Researcher: The target is the FKBP-type domain of FK506-binding protein 2 from Emericella nidulans, and the site is an aromatic pocket rimmed by loops. Our binder is a nanobody, numbered sequentially along its chain.

Target: GDTVKMHYRGTLAEDGSQFDASYDRGTPFKFKLGAGRVIKGWDEGLLDMCVGEKRTLTIPPEYGYGDRGIGPIPGGATLIFQTELLEIE

Starting nanobody: QVQLQESGGGLVQPGGSLRLSCAASGSIENYDVLGWYRQPPGKQREWVATINFLGKKYYADSVKGRFAISRDNAKNTVYLQMNDLKPEDTAVYYCNAFKDNVDSWGQGTQVTVSS

The predicted pose of the binder on its target:
């Protein structure tokens, strides 16, 4: 239920290519954890993080973008997110 | 399950612009992916543009630089601004919302680009 600020880097498990990074935009992402505001893999995988913790998530497609894909993320992709918790509000 | 209703389609000359709207029956903040697809005459439905839960926008190569997806969470509405329209953009355009491996689709709005 806490609102958190995170940096992240997303890559495809298949080939290691990056599809997104908050660092490239220079702005952390802010959201309410556990509230269904993010993909299931984030809502479940980021629980109990401490400020300053870095955590790597391996997200199967059913917890991410499924069989459909989204732009450079193909259908059925396993996603790797490197996350860093900056702040709990 | 959200209900989606598209509007803003119509007949337009090549080089023209249209803005499509997709009104959702509930909050769009909880969806992992919001997007637009289109089905050209005699062809399969194809991806056009998406915006994910992180706010990252992706576009099909054929529309990149001409179309812009956006969302207004307060109005529960997704938009597709279509500029420099070409005859090949003629299609029924569908709004899509994706959450927890489940897709919701609108009924579609016709866009016809013809001189």
């Amino acid at each position: 239920g806490d609102t958190v600020k995170m940096h992240y880097r997303g890559t495809l498990a298949e080939d290691g290519s990056q599809f997104d990074a908050s660092y490239d935009r220079g702005t952390p992402f802010k959201f309410k954890l556990g509230a269904g505001r993010v993909i299931k893999g984030w809502d479940e995988g980021l629980l109990d993080m401490c400020v300053g913790e870095k955590r790597t998530l391996t997200i199967p497609p059913e917890y991410g973008y499924g069989d459909r894909g989204i732009g450079p993320i193909p259908g059925g992709a396993t996603l790797i997110f490197q996350t860093e918790l900056l702040e709990i509000e | 399950q959200v209900q989606l209703q598209e509007s803003g389609g119509g007949l337009v000359q090549p080089g023209g612009s249209l803005r499509l709207s997709c009104a959702a029956s509930g909050s769009i903040e909880n969806y992992d992916v919001l997007g637009w697809y289109r089905q050209p005459p005699g062809k399969q439905r194809e991806w056009v543009a998406t915006i994910n839960f992180l706010g990252k926008k992706y576009y099909a190569d054929s529309v990149k630089g001409r179309f812009a997806i956006s969302r207004d969470n307060a109005k529960n509405t997704v938009y597709l601004q279509m500029n420099d329209l070409k005859p090949e953009d003629t299609a029924v355009y569908y709004c899509n919302a994706f959450k927890d491996n489940v897709d919701s689709w609108g009924q579609g709005t016709q866009v016809t680009v013809s001189s």

Modeller: All structures and outcomes here come from computation, and none has been confirmed by experiment.

Researcher: The first step puts isoleucine in place of Lys57 and phenylalanine in place of Tyr58, both in CDR2. What happens?

Modeller: Predicted affinity rises, making this the running best. Position 57 has no steady contact either way. Without its hydroxyl, ring 58 still lies against target Ile70 and Pro72 but leaves Gly71. These contacts don't explain the gain.

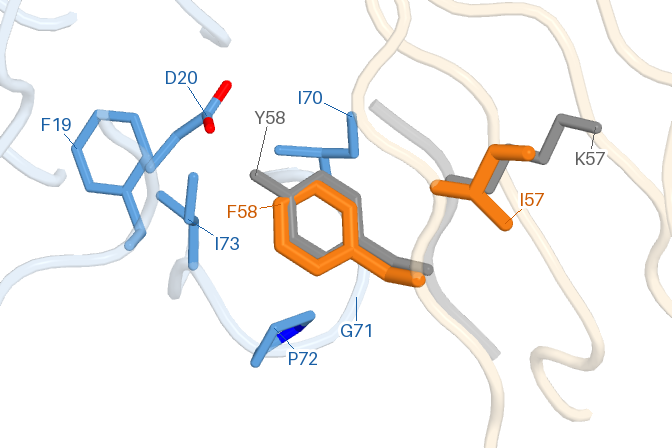
Phe58 and Ile57 near target Ile70, Gly71 and Pro72, with old side chains gray, new ones orange and target residues blue. The close-ups each come from a single predicted structure, whose polar contacts are dashed; only those that persist from model to model count as bonds in the text.

Researcher: What about alanine in place of Val33 in CDR1, threonine in place of Asn52 in CDR2 and leucine in place of Phe98 in CDR3?

Modeller: That comes out far ahead in the prediction and becomes the running best. Ala33 keeps target Ile70, Thr52 trades a hydrogen bond to target Tyr65 for packing, and Leu98 keeps Tyr65 while releasing target Arg68. Binder Phe58 shifts from Ile70 to target Phe19 and Ile73. Trimming bulk may improve the fit, though no mutation earns individual credit.

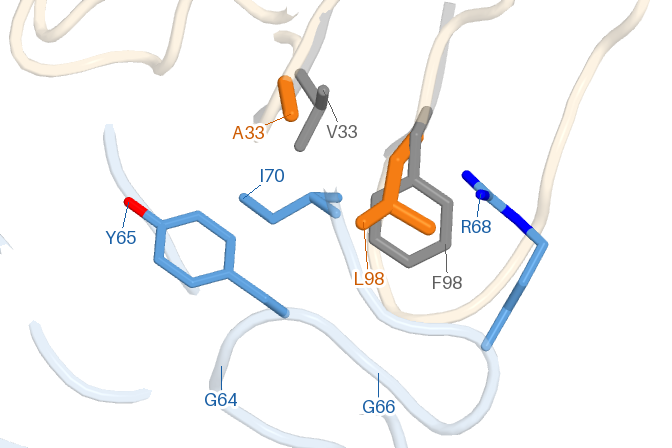
Leu98 and Ala33 beside target Tyr65, Arg68 and Ile70.

Researcher: And isoleucine in place of Thr52, with serine in place of Lys99 in CDR3?

Modeller: Predicted affinity falls sharply. Ile52 still meets target Tyr65, but Ser99 loses lysine's hydrogen bond to the target's Gly36 backbone, probably for lack of reach.

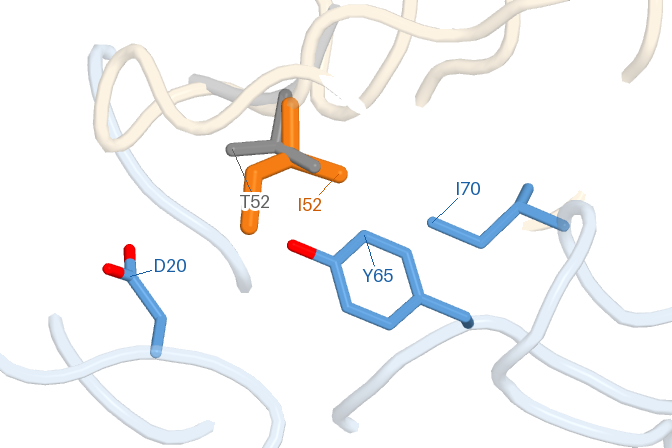
Ile52 near target Tyr65 and Ile70.

Researcher: Leucine in place of Ala33, and asparagine in place of Asp103 in CDR3?

Modeller: The pair underperforms badly in silico. Leu33 adds contact with target Tyr65, but neutral Asn103 gives up the salt bridge to target Arg68. Binder Asn101 also loses its hydrogen bonds to target Asp67.

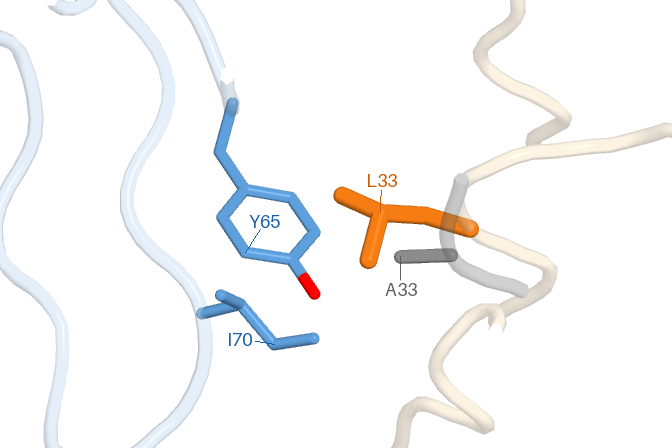
Leu33 beside target Tyr65 and Ile70.

Researcher: Glutamate in place of both Tyr31 in CDR1 and Asp100 in CDR3?

Modeller: This comes out ahead in the prediction and is the new running best. Position 31 has no steady partner before or after, and either acid at 100 only grazes target Lys40, so the contacts leave the gain unexplained.

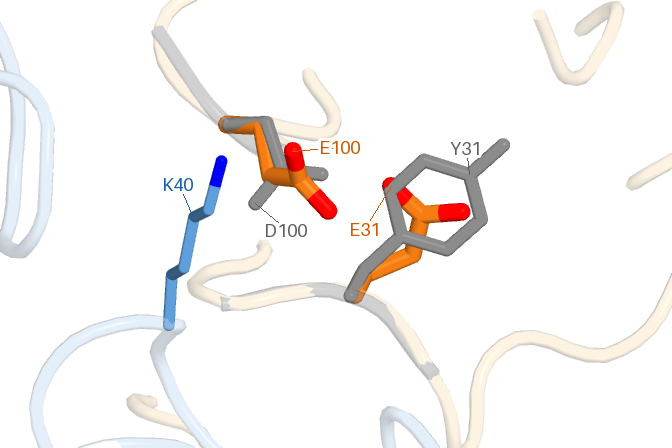
Glu100 and Glu31, with target Lys40.

Researcher: Histidine in place of Glu29 in CDR1, tyrosine in place of Phe53 in CDR2 and isoleucine in place of Leu98?

Modeller: Predicted affinity falls steeply. His29 forfeits the salt bridge to target Arg37. Tyr53 hydrogen-bonds to target Trp42 but leaves target Phe29 and Tyr65, while Ile98 moves from Tyr65 to target Arg68 and Ile70. Any of these could contribute.

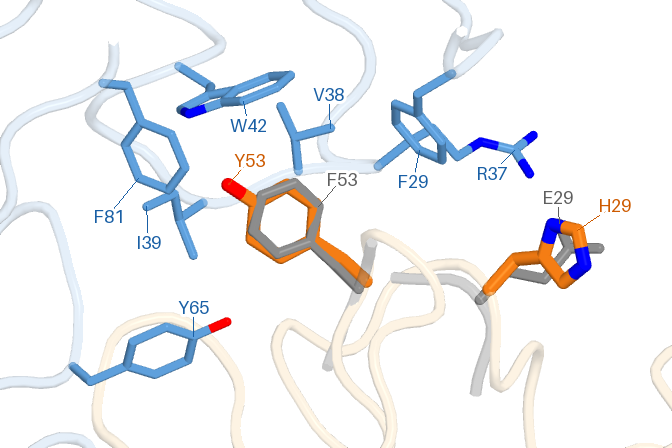
Tyr53 and His29 with target Phe29, Arg37, Trp42 and Tyr65.

Researcher: Tryptophan in place of Phe53, with phenylalanine in place of Leu98?

Modeller: It lands far behind in the prediction. Trp53 keeps the pocket contacts and hydrogen-bonds to target Tyr65, and Phe98 regains target Arg68. Yet binder Thr52 loses Tyr65 and binder Phe58 loses target Ile73, suggesting that the larger rings displace their neighbours.

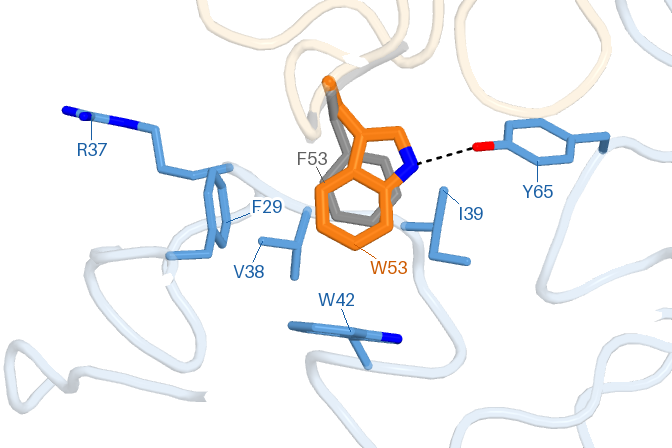
Trp53 among target Phe29, Val38, Ile39, Trp42 and Tyr65.

Researcher: Valine in place of both Thr52 and Leu98?

Modeller: That underperforms by a wide margin in silico. Val52 merely brushes target Tyr65, and the shorter Val98 leaves it for target Arg68. Weaker packing around that tyrosine is a plausible cause.

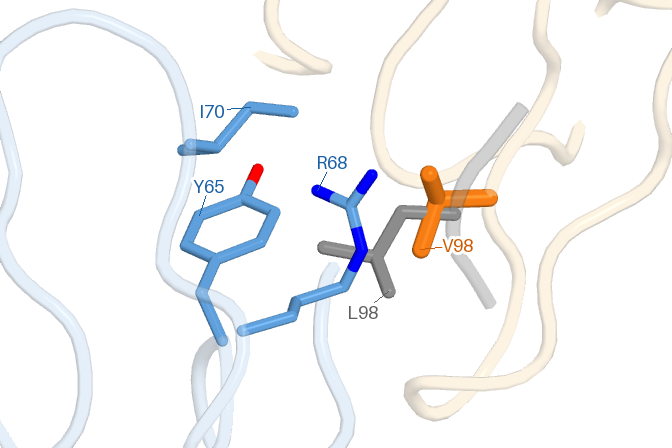
Val98 near target Tyr65, Arg68 and Ile70.

Researcher: Isoleucine in place of Leu54 in CDR2, and methionine in place of Lys99?

Modeller: Predicted affinity falls a long way. Leu54 nestles among target Tyr8, Phe29, Trp42 and Phe81. Isoleucine, branching nearer the backbone, misses Phe81 and loses a backbone hydrogen bond to target Arg25. Methionine lacks the amine that bonded to target Gly36.

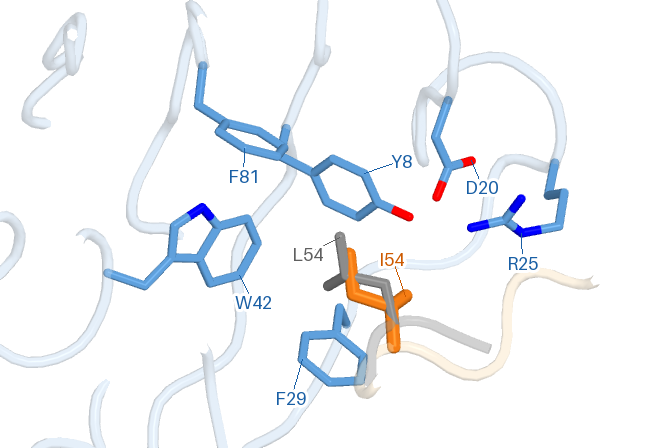
Ile54 with target Tyr8, Arg25, Phe29, Trp42 and Phe81.

Researcher: Glycine in place of Asp32 in CDR1, lysine in place of Ala33 and threonine in place of Leu54?

Modeller: The prediction puts it far behind. Gly32 largely surrenders target Ile39, while Lys33 gains hydrogen bonds to the target's Tyr65 and Arg68 backbone. Thr54 bonds to target Tyr8 and Asp20 but abandons the pocket's other rings. The polar gains apparently cannot repay the lost packing.

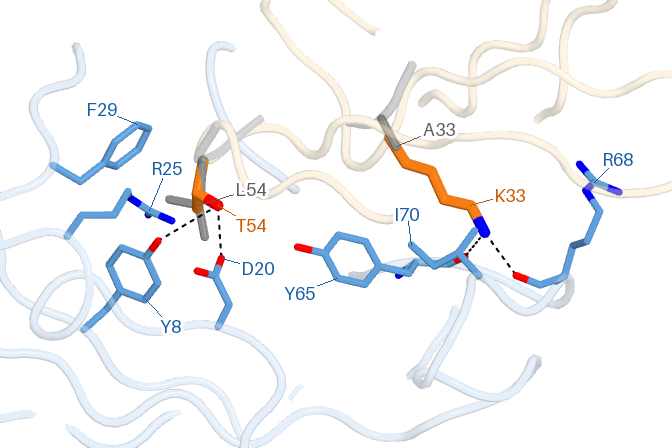
Thr54 and Lys33 with target Tyr8, Asp20, Tyr65 and Arg68.

Researcher: Asparagine in place of Leu54, and serine in place of Asp103?

Modeller: In silico, it underperforms heavily. Asn54 also bonds to target Tyr8 and Asp20, while losing target Trp42 and Phe81. Ser103 releases target Arg68, as do binder Tyr37 and Asn96, so the aspartate may organise that cluster.

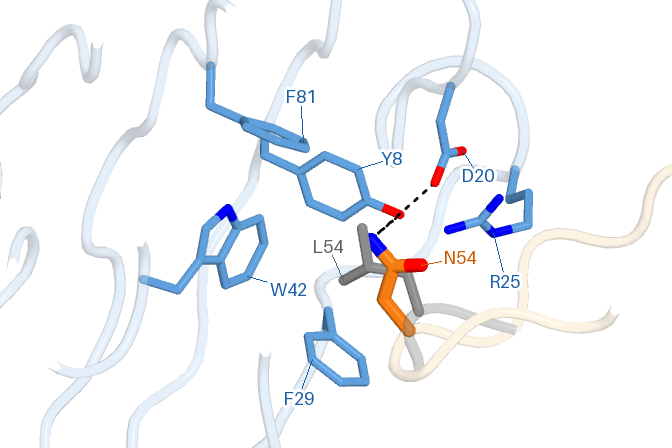
Asn54 with target Tyr8, Asp20, Trp42 and Phe81.

Researcher: Isoleucine in place of Leu54, now with glutamate in place of Phe58?

Modeller: Predicted affinity falls markedly. Ile54 again misses target Phe81. Glu58 retains target Pro72 but loses Phe19 and Ile73, a greasy patch that probably suits a charge poorly.

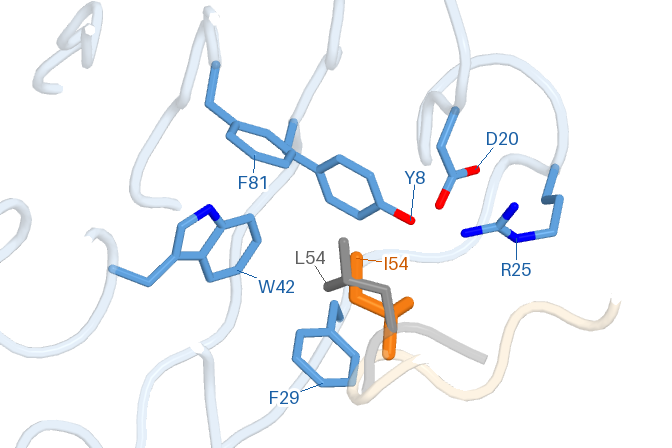
Ile54 among target Tyr8, Phe29, Trp42 and Phe81.

Researcher: Serine in place of Asn30 in CDR1, with tyrosine in place of Phe53?

Modeller: This finishes far behind in the prediction. The shorter Ser30 loses the hydrogen bond to target Arg37. Tyr53 keeps its packing this time and bonds to target Trp42, but the pair gains nothing overall from that extra bond.

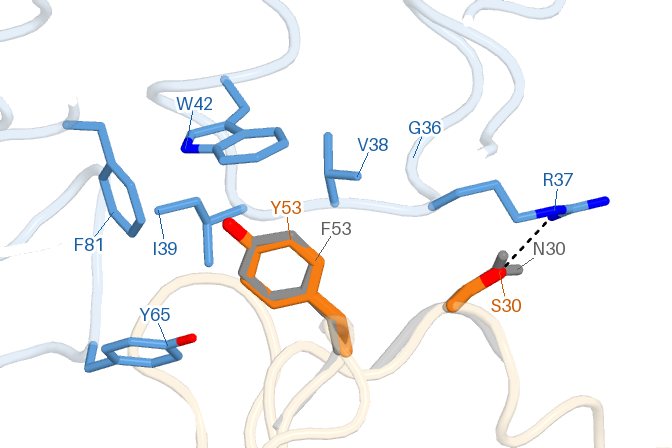
Tyr53 and Ser30 with target Arg37, Trp42 and Tyr65.

Researcher: Aspartate in place of Asn30, and lysine in place of Leu54?

Modeller: The design strongly underperforms in silico. Asp30 turns its hydrogen bond with target Arg37 into a salt bridge, and Lys54 forms another with target Asp20 but loses target Phe81. Burying a charge among aromatic rings may cost more than these pairings return.

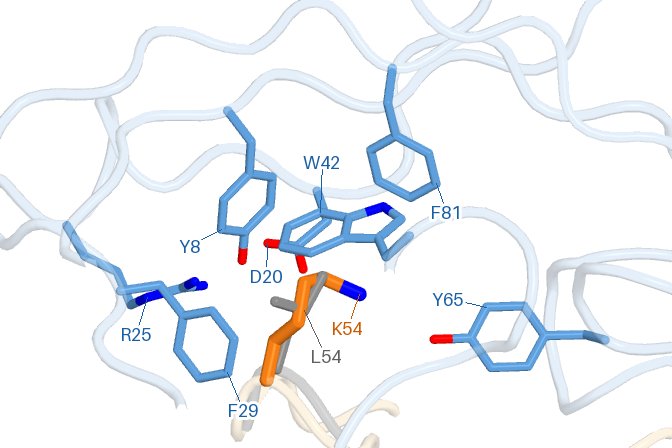
Lys54 with target Tyr8, Asp20, Trp42 and Phe81.

Researcher: Tyrosine in place of Asp32, and lysine in place of Asp103?

Modeller: Predicted affinity falls drastically, and the pose is too uncertain to read. Asp32 rested against target Ile39 and Asp103 paired with target Arg68. A lysine there might repel the arginine.

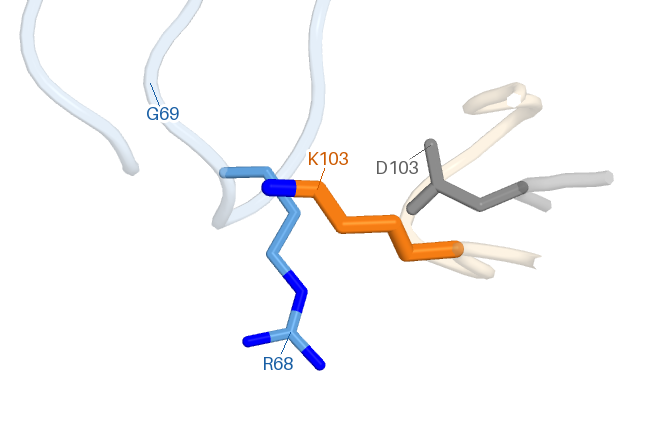
Lys103 with target Arg68 and Gly69.

Researcher: Arginine in place of Leu54, and phenylalanine in place of Asn101 in CDR3?

Modeller: It comes out far behind in the prediction, with no reliable binding geometry. Arginine may be too large and charged for leucine's pocket, and a phenyl ring cannot supply asparagine's side-chain hydrogen bonding to target Asp67.

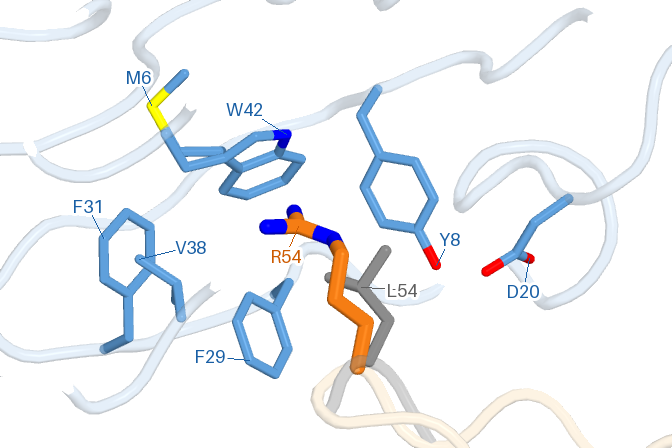
Arg54, laid onto the earlier design's pose, among target Tyr8, Asp20, Phe29 and Trp42.

Researcher: Serine in place of Asn30, with leucine in place of Phe58?

Modeller: Predicted affinity falls substantially. Ser30 again loses its bond to target Arg37. Leu58 holds target Pro72 but not Phe19 or Ile73, suggesting that hydrophobicity without the ring's breadth is insufficient.

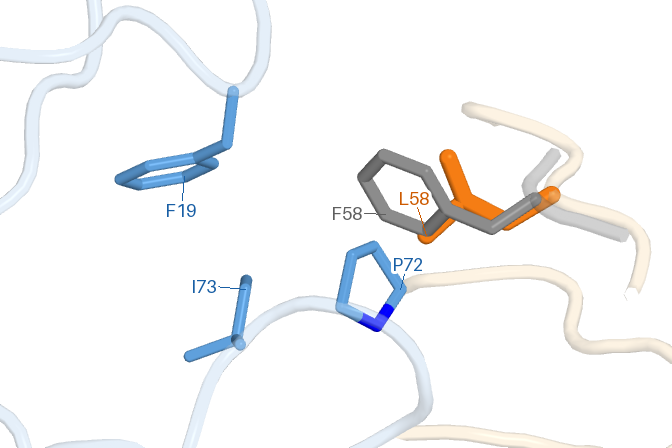
Leu58 with target Phe19, Pro72 and Ile73.

Researcher: Which design is best overall?

Modeller: The running best from the fifth step, carrying Glu31, Ala33, Thr52, Ile57, Phe58, Leu98 and Glu100. Its predicted affinity is far above the start's, and its interface is modelled with confidence.

Final nanobody: QVQLQESGGGLVQPGGSLRLSCAASGSIENEDALGWYRQPPGKQREWVATITFLGKIFYADSVKGRFAISRDNAKNTVYLQMNDLKPEDTAVYYCNALKENVDSWGQGTQVTVSS

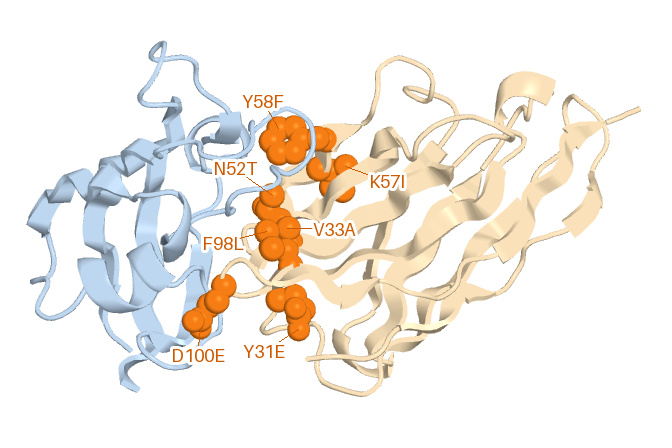
The final complex, with the target pale blue, the binder pale orange and side chains that differ from the start as orange spheres.

Researcher: What does this target want from a binder?

Modeller: The predictions favor a hydrophobic CDR2 core, with Phe53 and Leu54 in the aromatic pocket and Phe58 spanning target Phe19, Pro72 and Ile73. Around target Tyr65 and Ile70, they favor compact Ala33 and Thr52 alongside Leu98.

At the rim, they favor polar partners: binder Glu29 and Asn30 for target Arg37, Lys99 for the target's Gly36 backbone, Asn101 for target Asp67, and Asp103, supported by Tyr37 and Asn96, for target Arg68.

They disfavor polar, charged or beta-branched residues at 54, larger rings at 53, and losing the ring at 58 or the acid at 103. Every step combines mutations, so these individual preferences remain inferences.